The starting design is a nanobody that sits against a helical face of a transglycosylase SLT domain-containing protein from Betaproteobacteria.

Target: MQAASHYSIPAELLVAIVRQEGGQVGKVYPRSHGTYFGPYQISDKWLSTFAKWGYDAKVLTHNACANVYAGAYVLAYYKAREPNWQRAIARYNVGSLDTPDRVDAGTRYARKVIGHWWNIYTKWTASANGK

Starting nanobody: QVQLQESGGGLVQAGGSLRLSCAASGRTSSIDFMGWFRQAPGTEREFVAAIDWDTGVTYYADSVKGRFTISIDKAKNTVYLQMNSLKPEDTAVYYCAAMVVSRSGRSTLYWGQGTQVTVSS

The predicted pose of the binder on its target:
């Protein structure tokens, strides 16, 4: 996961996020409050940011590497603005934590991602004799 | 470096309770999460519970929700696992873990030695 090291994001956390998002290369996900692209379900709210790097909606949808880099960037953006990983992960899902409903929804999302994050370590340490 | 020392394991009857403790030492200010895993013979080590060291937010596996409670005493650098309503299927070696995320983004887990919990029916 070169994207993870580029943005100083734990590779296991990026795997946990895509496991929770469940998106696919080549898929577009229209929702009531926006359109989302590819494996990391990148929101169309980021398109102006990524256009400066040549990452338009087509690239984000069909290029797996670009999609992973975009996901890593969004998480790093929020981590730079939050004091801990739990809040950064919550904002990946809900954008802001300015209302109790968004805090609740973001916290539920973050709990699932952090559970996946720890489970990834379980599989890795099982193969390394339980350390 | 972080060192972890567990205590509180033992034999207990089904329906009973145990409290596990894990004292952390070394570079404890770098810890992001503390947690508990367990491993029964012939199975993979499985996640049980974790707690965010800074915020106190807790995370539980579905199999233990409502029965197990993780908590911290930050002044003692200690994490606890209160296990209530124990079942024979909770029998396992329980491992304390600390997760540290470096400034470069590398995640490292530090493990305790494990403590045996045996639940008899």
């Amino acid at each position: 996961m070169q994207a993870a090291s580029h943005y100083s994001i734990p590779a296991e956390l990026l795997v946990a996020i895509v496991r929770q998002e469940g998106g696919q290369v080549g898929k577009v996900y229209p929702r009531s409050h926006g359109t989302y692209f590819g494996p990391y379900q990148i929101s169309d709210k980021w398109l102006s940011t990524f256009a400066k790097w040549g990452y338009d909606a087509k690239v984000l949808t069909h290029n797996a590497c670009a999609n992973v880099y975009a996901g890593a960037y969004v998480l790093a953006y929020y981590k730079a603005r939050e004091p801990n990983w739990q809040r950064a992960i919550a904002r990946y899902n809900v954008g802001s934590l300015d209302t109790p409903d968004r805090v609740d929804a973001g916290t539920r999302y973050a709990r699932k991602v952090i559970g996946h994050w720890w489970n990834i370590y379980t599989k890795w340490t099982a193969s390394a004799n339980g350390k | 470096q972080v060192q972890l020392q567990e205590s509180g394991g033992g034999l207990v009857q089904a329906g009973g309770s145990l409290r596990l403790s894990c004292a952390a030492s070394g570079r404890t200010s770098s810890i992001d999460f503390m947690g508990w895993f367990r491993q029964a013979p012939g199975t993979e080590r499985e996640f049980v519970a974790a707690i965010d060291w800074d915020t106190g937010v807790t995370y539980y596996a579905d199999s233990v929700k409502g029965r197990f409670t993780i908590s911290i005493d930050k002044a003692k650098n200690t994490v606890y696992l209160q296990m209530n309503s124990l079942k024979p299927e909770d029998t396992a070696v329980y491992y304390c873990a600390a997760m540290v995320v470096s400034r470069s983004g590398r995640s490292t887990l530090y493990w305790g030695q494990g403590t045996q919990v045996t639940v008899s029916s």

Numbering is sequential along each chain, with no antibody scheme. Binder F33, F37, F47, A50, M99 and L109 surround target W118. In CDR2, V57 and Y59 lie against target R111, while CDR3 reaches target P10, W85, W117 and Y121.

Every structure and binding effect here is computed, not measured. Each mutant is compared with its parent, the best design so far, and mutations always refer to the binder.

## Mutant 1: V57D, Y59F, G105Y

V57 and Y59 rest on target R111, Y59 also meets target I114, and G105 grazes target residues 8–10. The predicted effect is negative, so the parent stays. No reliable pose emerges, leaving the cause open.

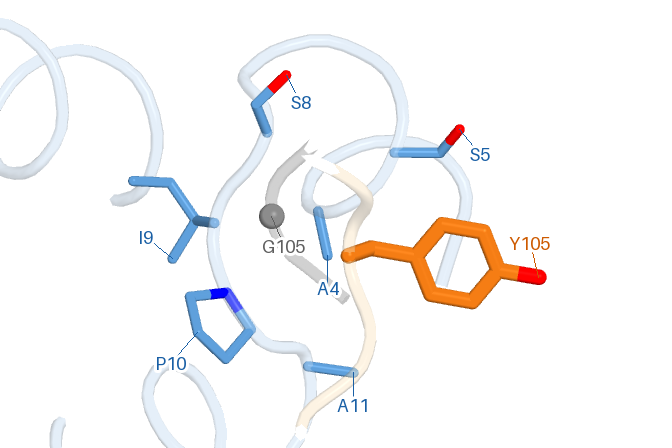
G105Y near target S8, I9 and P10, with the old side chain gray, the new one orange and target residues blue. In every panel, a dashed line is a polar contact in that particular model; the text counts only contacts that most of the models share.

## Mutant 2: Y59S

This mutation alone replaces the ring lying on target R111 and I114. Predicted binding is much stronger, and the mutant becomes the parent. S59 keeps the I114 contact and hydrogen-bonds to the target backbone at R111 and G115. The shorter side chain probably lets CDR2 settle closer, as binder T55 and V57 now reach target Q86.

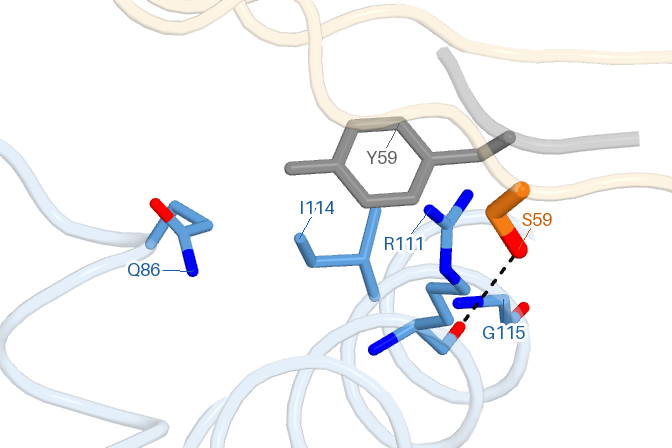
Y59S with target R111, I114 and G115.

## Mutant 3: D52N, T58E, S59A

D52 touches target Q86, T58 hydrogen-bonds to target R111, and S59 bonds to the target backbone. The combination is predicted to be harmful and is dropped. N52 gains a hydrogen bond to Q86, but E58 keeps only its backbone bond, and A59 has no hydroxyl. The lost bonds plausibly outweigh the gain.

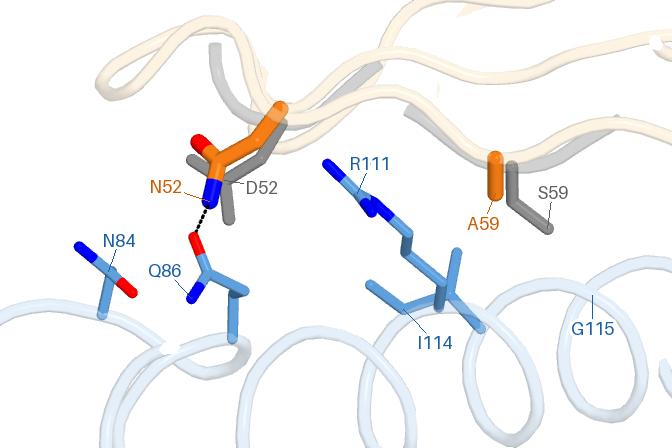
S59A and D52N with target Q86, R111 and G115.

## Mutant 4: S59T, S104R, G105Q

S59 bonds to the target helix, while S104 and G105 in CDR3 skim the loop around target S8. These mutations are predicted to destabilize the complex greatly and are discarded. Threonine retains a hydroxyl and adds a methyl, but without a trustworthy pose, no one change can be blamed.

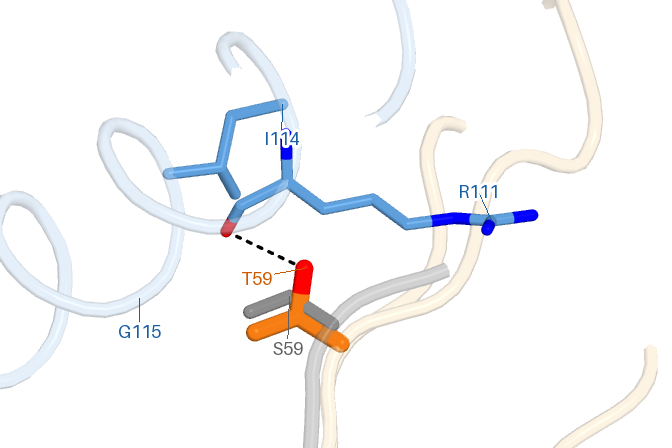
S59T with target R111, I114 and G115.

## Mutant 5: S29D, D52S, S104G

S29 in CDR1 has no steady partner, D52 lies against target Q86, and S104 brushes target S8. The predicted effect is positive, and all three carry forward. Their own contacts hardly change, but binder D54 now meets target N84, and T55 rests on Q86. A smaller, neutral residue 52 may help CDR2 fit, though it is not tested alone.

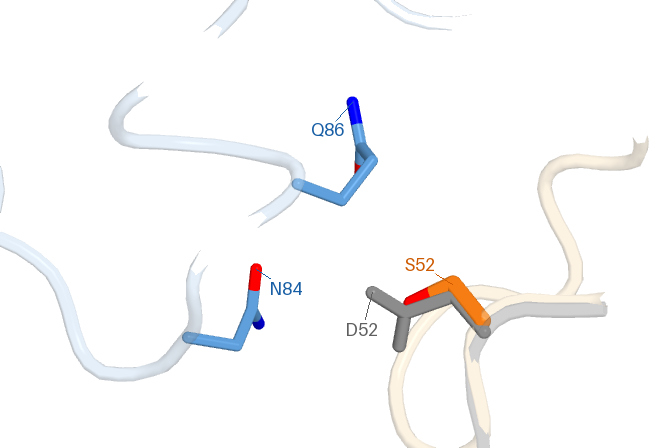
D52S with target N84 and Q86.

## Mutant 6: S59Y, G104S, S107V

S59 bonds to the target backbone, G104 grazes target S8, and S107 in CDR3 touches target Y121. The set is predicted to be harmless but no improvement, so the parent stays. V107 adds target P10, and binder E44 forms a salt bridge with target K123. These gains may offset the hydrogen bonds lost at binder positions 59 and 109.

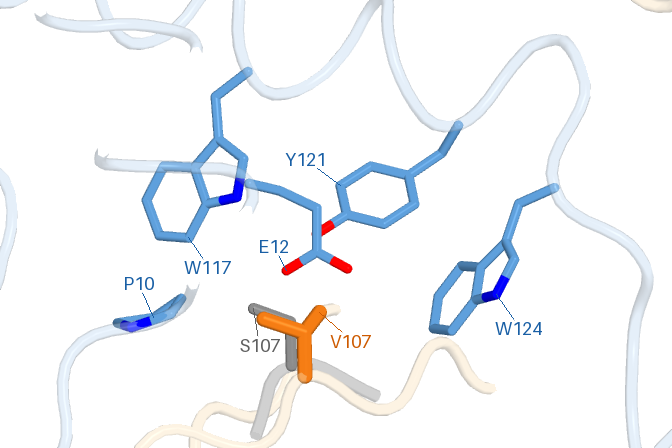
S107V with target P10, W117 and Y121.

## Mutant 7: S59Y, G104R, S107A

The same positions change, starting from the same contacts with the target's helix, S8 and Y121. Predicted binding is stronger, making this the new parent. A107 rests on target P10, R104 only skims target S8 and I9, and the salt bridge from binder E44 to target K123 appears again. Because mutant 6 also has Y59, the advantage over it presumably comes from R104, A107 or both.

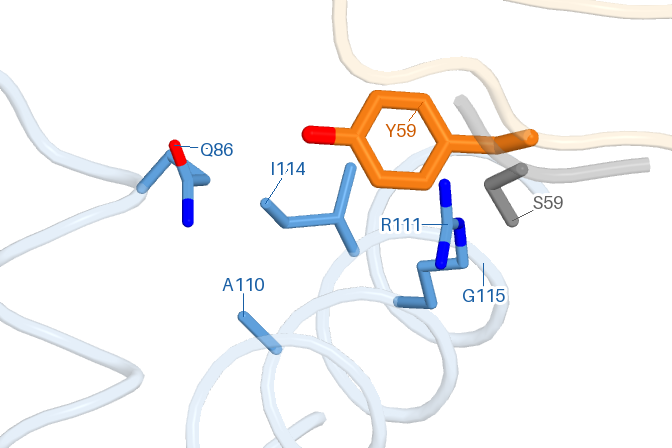
S59Y with target R111, I114 and G115.

## Mutant 8: V57L, M99W, G105W

V57 touches target T107 and R111, M99 lies against target W117, W118 and Y121, and G105 borders target residues 8–10. The predicted effect is strongly negative, and the parent is kept. The pose is uncertain, but all three residues grow, so crowding is a reasonable guess.

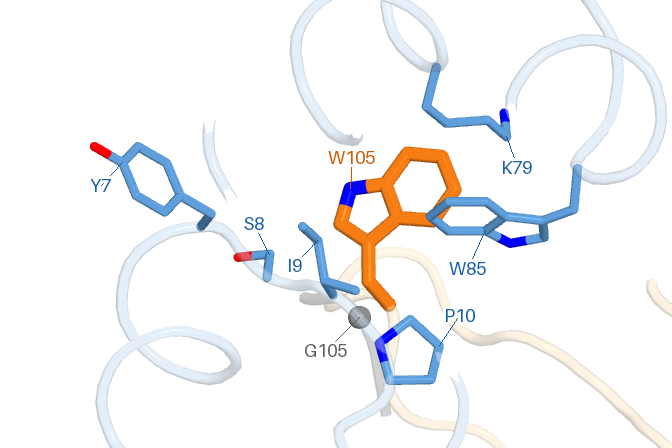
G105W with target S8, I9 and P10.

## Mutant 9: Y59S

In the current parent, Y59 again lies on target R111 and I114. The mutation is predicted to stabilize the complex and is kept. Hydrogen bonds to the target backbone at R111 and G115 return, and binder S52, T55 and V57 regain target Q86. Serine now outperforms tyrosine in two backgrounds, suggesting that mutant 7 improves despite its Y59.

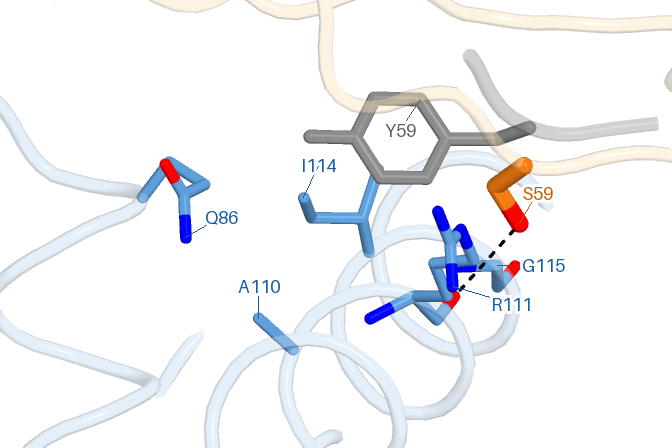
Y59S with target Q86, R111, I114 and G115.

## Mutant 10: G35N

G35, at the end of CDR1, makes only faint contact with target W118. Adding a side chain is predicted to be very harmful, so glycine stays. N35 presses on W118, while binder F37 loses target W118 and Y121, and F47 loses target N119. Glycine probably leaves room that the tryptophan needs.

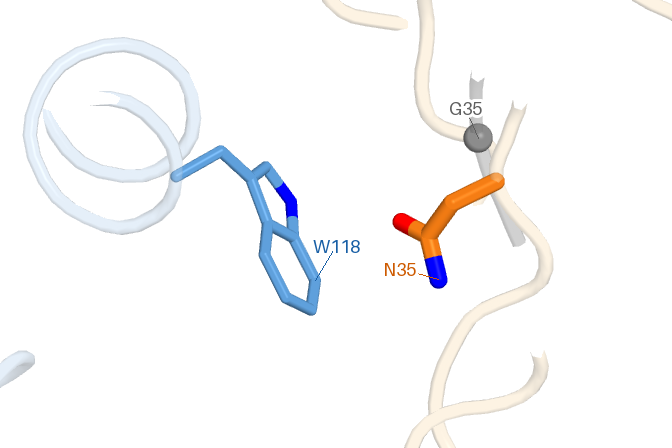
G35N with target W118.

## Mutant 11: F33Y, A50S, S59D

F33 contacts target W85, I114, W117 and W118, A50 touches W118, and S59 bonds to the target backbone. Predicted binding is much weaker, and the mutant is set aside. Y33 loses W85, S50 still meets W118, and D59 makes neither backbone bond. Aspartate cannot donate to backbone carbonyls, and new hydroxyls may suit the hydrophobic patch poorly.

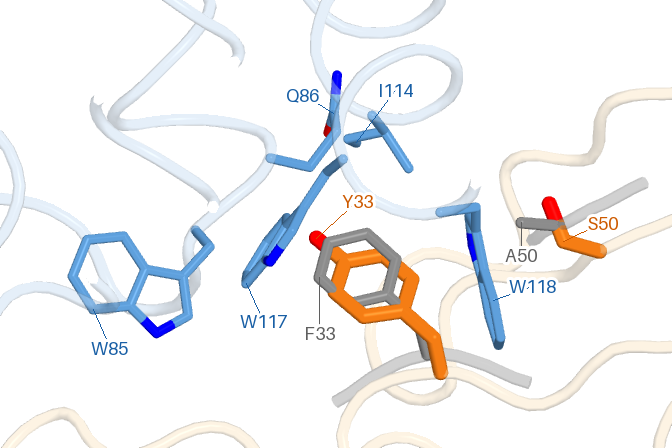
F33Y and A50S with target W85, I114, W117 and W118.

## Mutant 12: D54R, V57T, V101K

D54 touches target N84, V57 meets target Q86, T107 and R111, and V101 nestles among target P10, W85 and W117. The predicted effect is sharply negative, leaving the parent in place. No dependable pose is found. Burying lysine among nonpolar rings could be costly, but the other mutations may contribute.

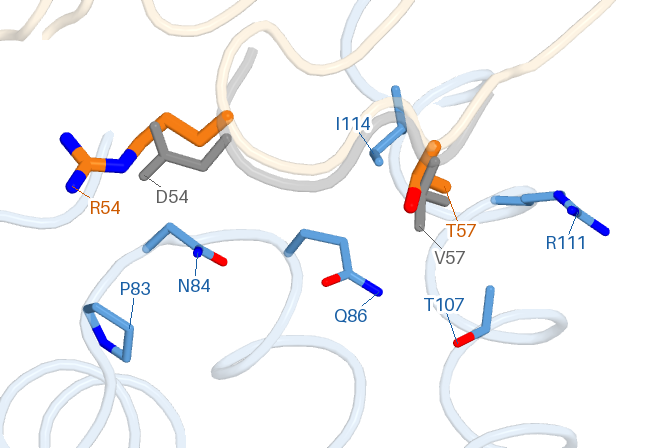
V57T and D54R with target N84, Q86, T107 and R111.

## Mutant 13: F33W

F33 lies against target I114, W85, W117 and W118. Enlarging its ring is predicted to destabilize the complex severely, so phenylalanine remains. W33 loses W85 and W117 and touches target Q86, which binder S52 no longer reaches. The larger ring apparently fits this hollow poorly.

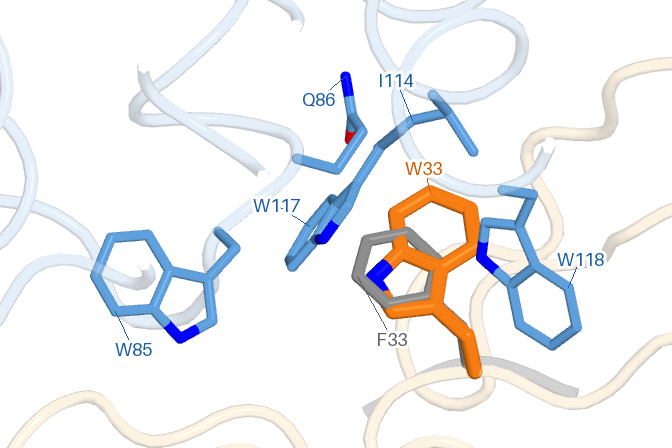
F33W with target W85, Q86, W117 and W118.

## Mutant 14: D54L, T58V, R103L

D54 rests on target N84, while T58 and R103 graze target R111 and S8, respectively. These nonpolar replacements are predicted to be very harmful and are dropped. V58 makes a backbone hydrogen bond to R111, but L54 hardly reaches N84, and binder F37 and M99 lose target Y121. The new side chains seem to find little hydrophobic surface to cover.

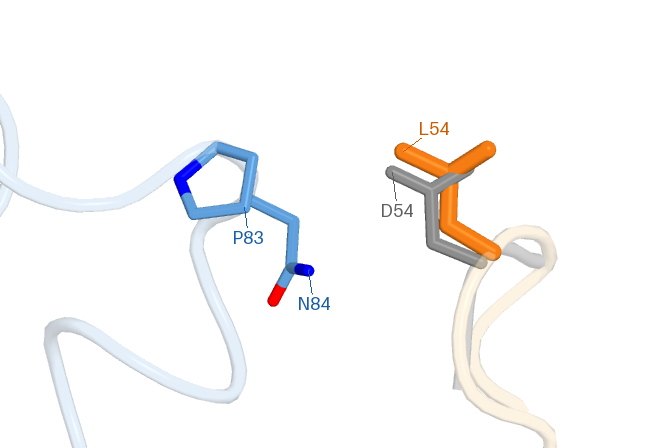
D54L with target P83 and N84.

## Mutant 15: L109I

L109 in CDR3 leans on target Y121. With its isomer, predicted binding is weaker, so leucine stays. I109 adds target W118 and a backbone hydrogen bond to Y121, yet binder F37 and M99 lose Y121, and S59 loses target I114. Branching nearer the backbone may shift the interface, costing more than the new contacts return.

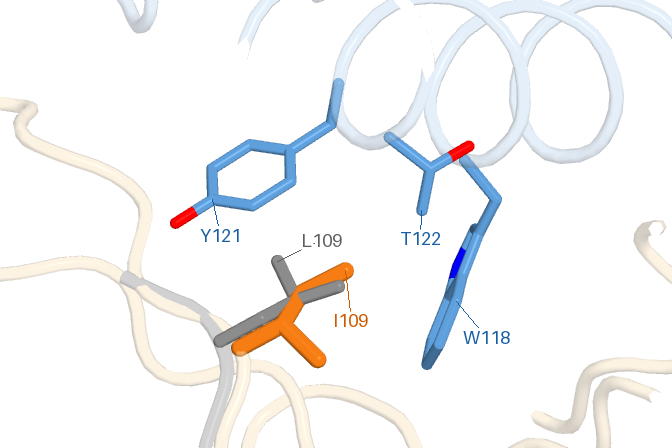
L109I with target W118, Y121 and T122.

## Mutant 16: F33I, D54Q, R103Y

F33 sits among the target's tryptophans, D54 touches target N84, and R103 brushes target S8. The predicted effect is strongly negative, and the parent stands. Q54 hydrogen-bonds to N84 and Y103 stays peripheral, but I33 loses target W85. Every replacement tried at position 33 loses that contact, hinting that it matters.

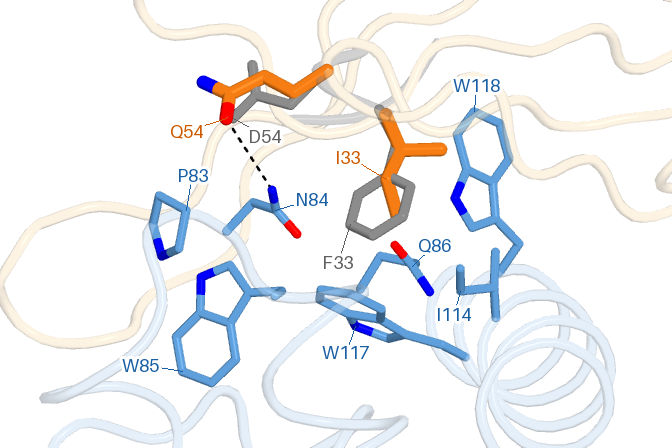
F33I and D54Q with target N84, W85, W117 and W118.

## The final design and what the target favors

Mutant 9 is the best overall, with a confidently modelled interface and much stronger predicted binding than the start. It carries S29D, D52S, Y59S, S104R and S107A.

Final nanobody: QVQLQESGGGLVQAGGSLRLSCAASGRTDSIDFMGWFRQAPGTEREFVAAISWDTGVTSYADSVKGRFTISIDKAKNTVYLQMNSLKPEDTAVYYCAAMVVSRRGRATLYWGQGTQVTVSS

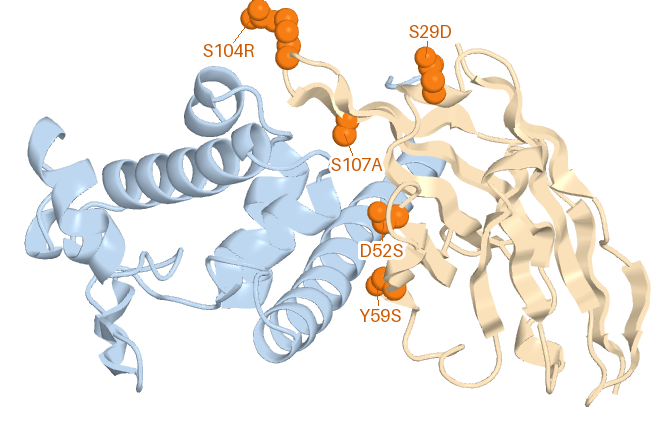
The final complex, with the target pale blue, the binder pale orange and side chains that differ from the start as orange spheres.

The predictions favor a close hydrophobic fit around target W85, I114, W117, W118 and Y121, supplied by binder F33, F37, F47, A50, M99, V101 and L109. Single mutations support phenylalanine over tryptophan at 33, glycine over asparagine at 35, and leucine over isoleucine at 109.

In CDR2, the clearest preference is serine at 59, small enough to bring its hydroxyl to the target backbone at R111 and G115. Binder S52, D54, T55 and V57 cover target N84 and Q86. D29, S52, R104 and A107 belong to the favored design, but their individual value is unresolved.

The models argue against adding bulk at 33 or 35 and, less certainly, against putting charge or polarity into the hydrophobic patch or enlarging G105. Above all, they disfavor gaining a local contact at the expense of the wider fit around the target's aromatic rings.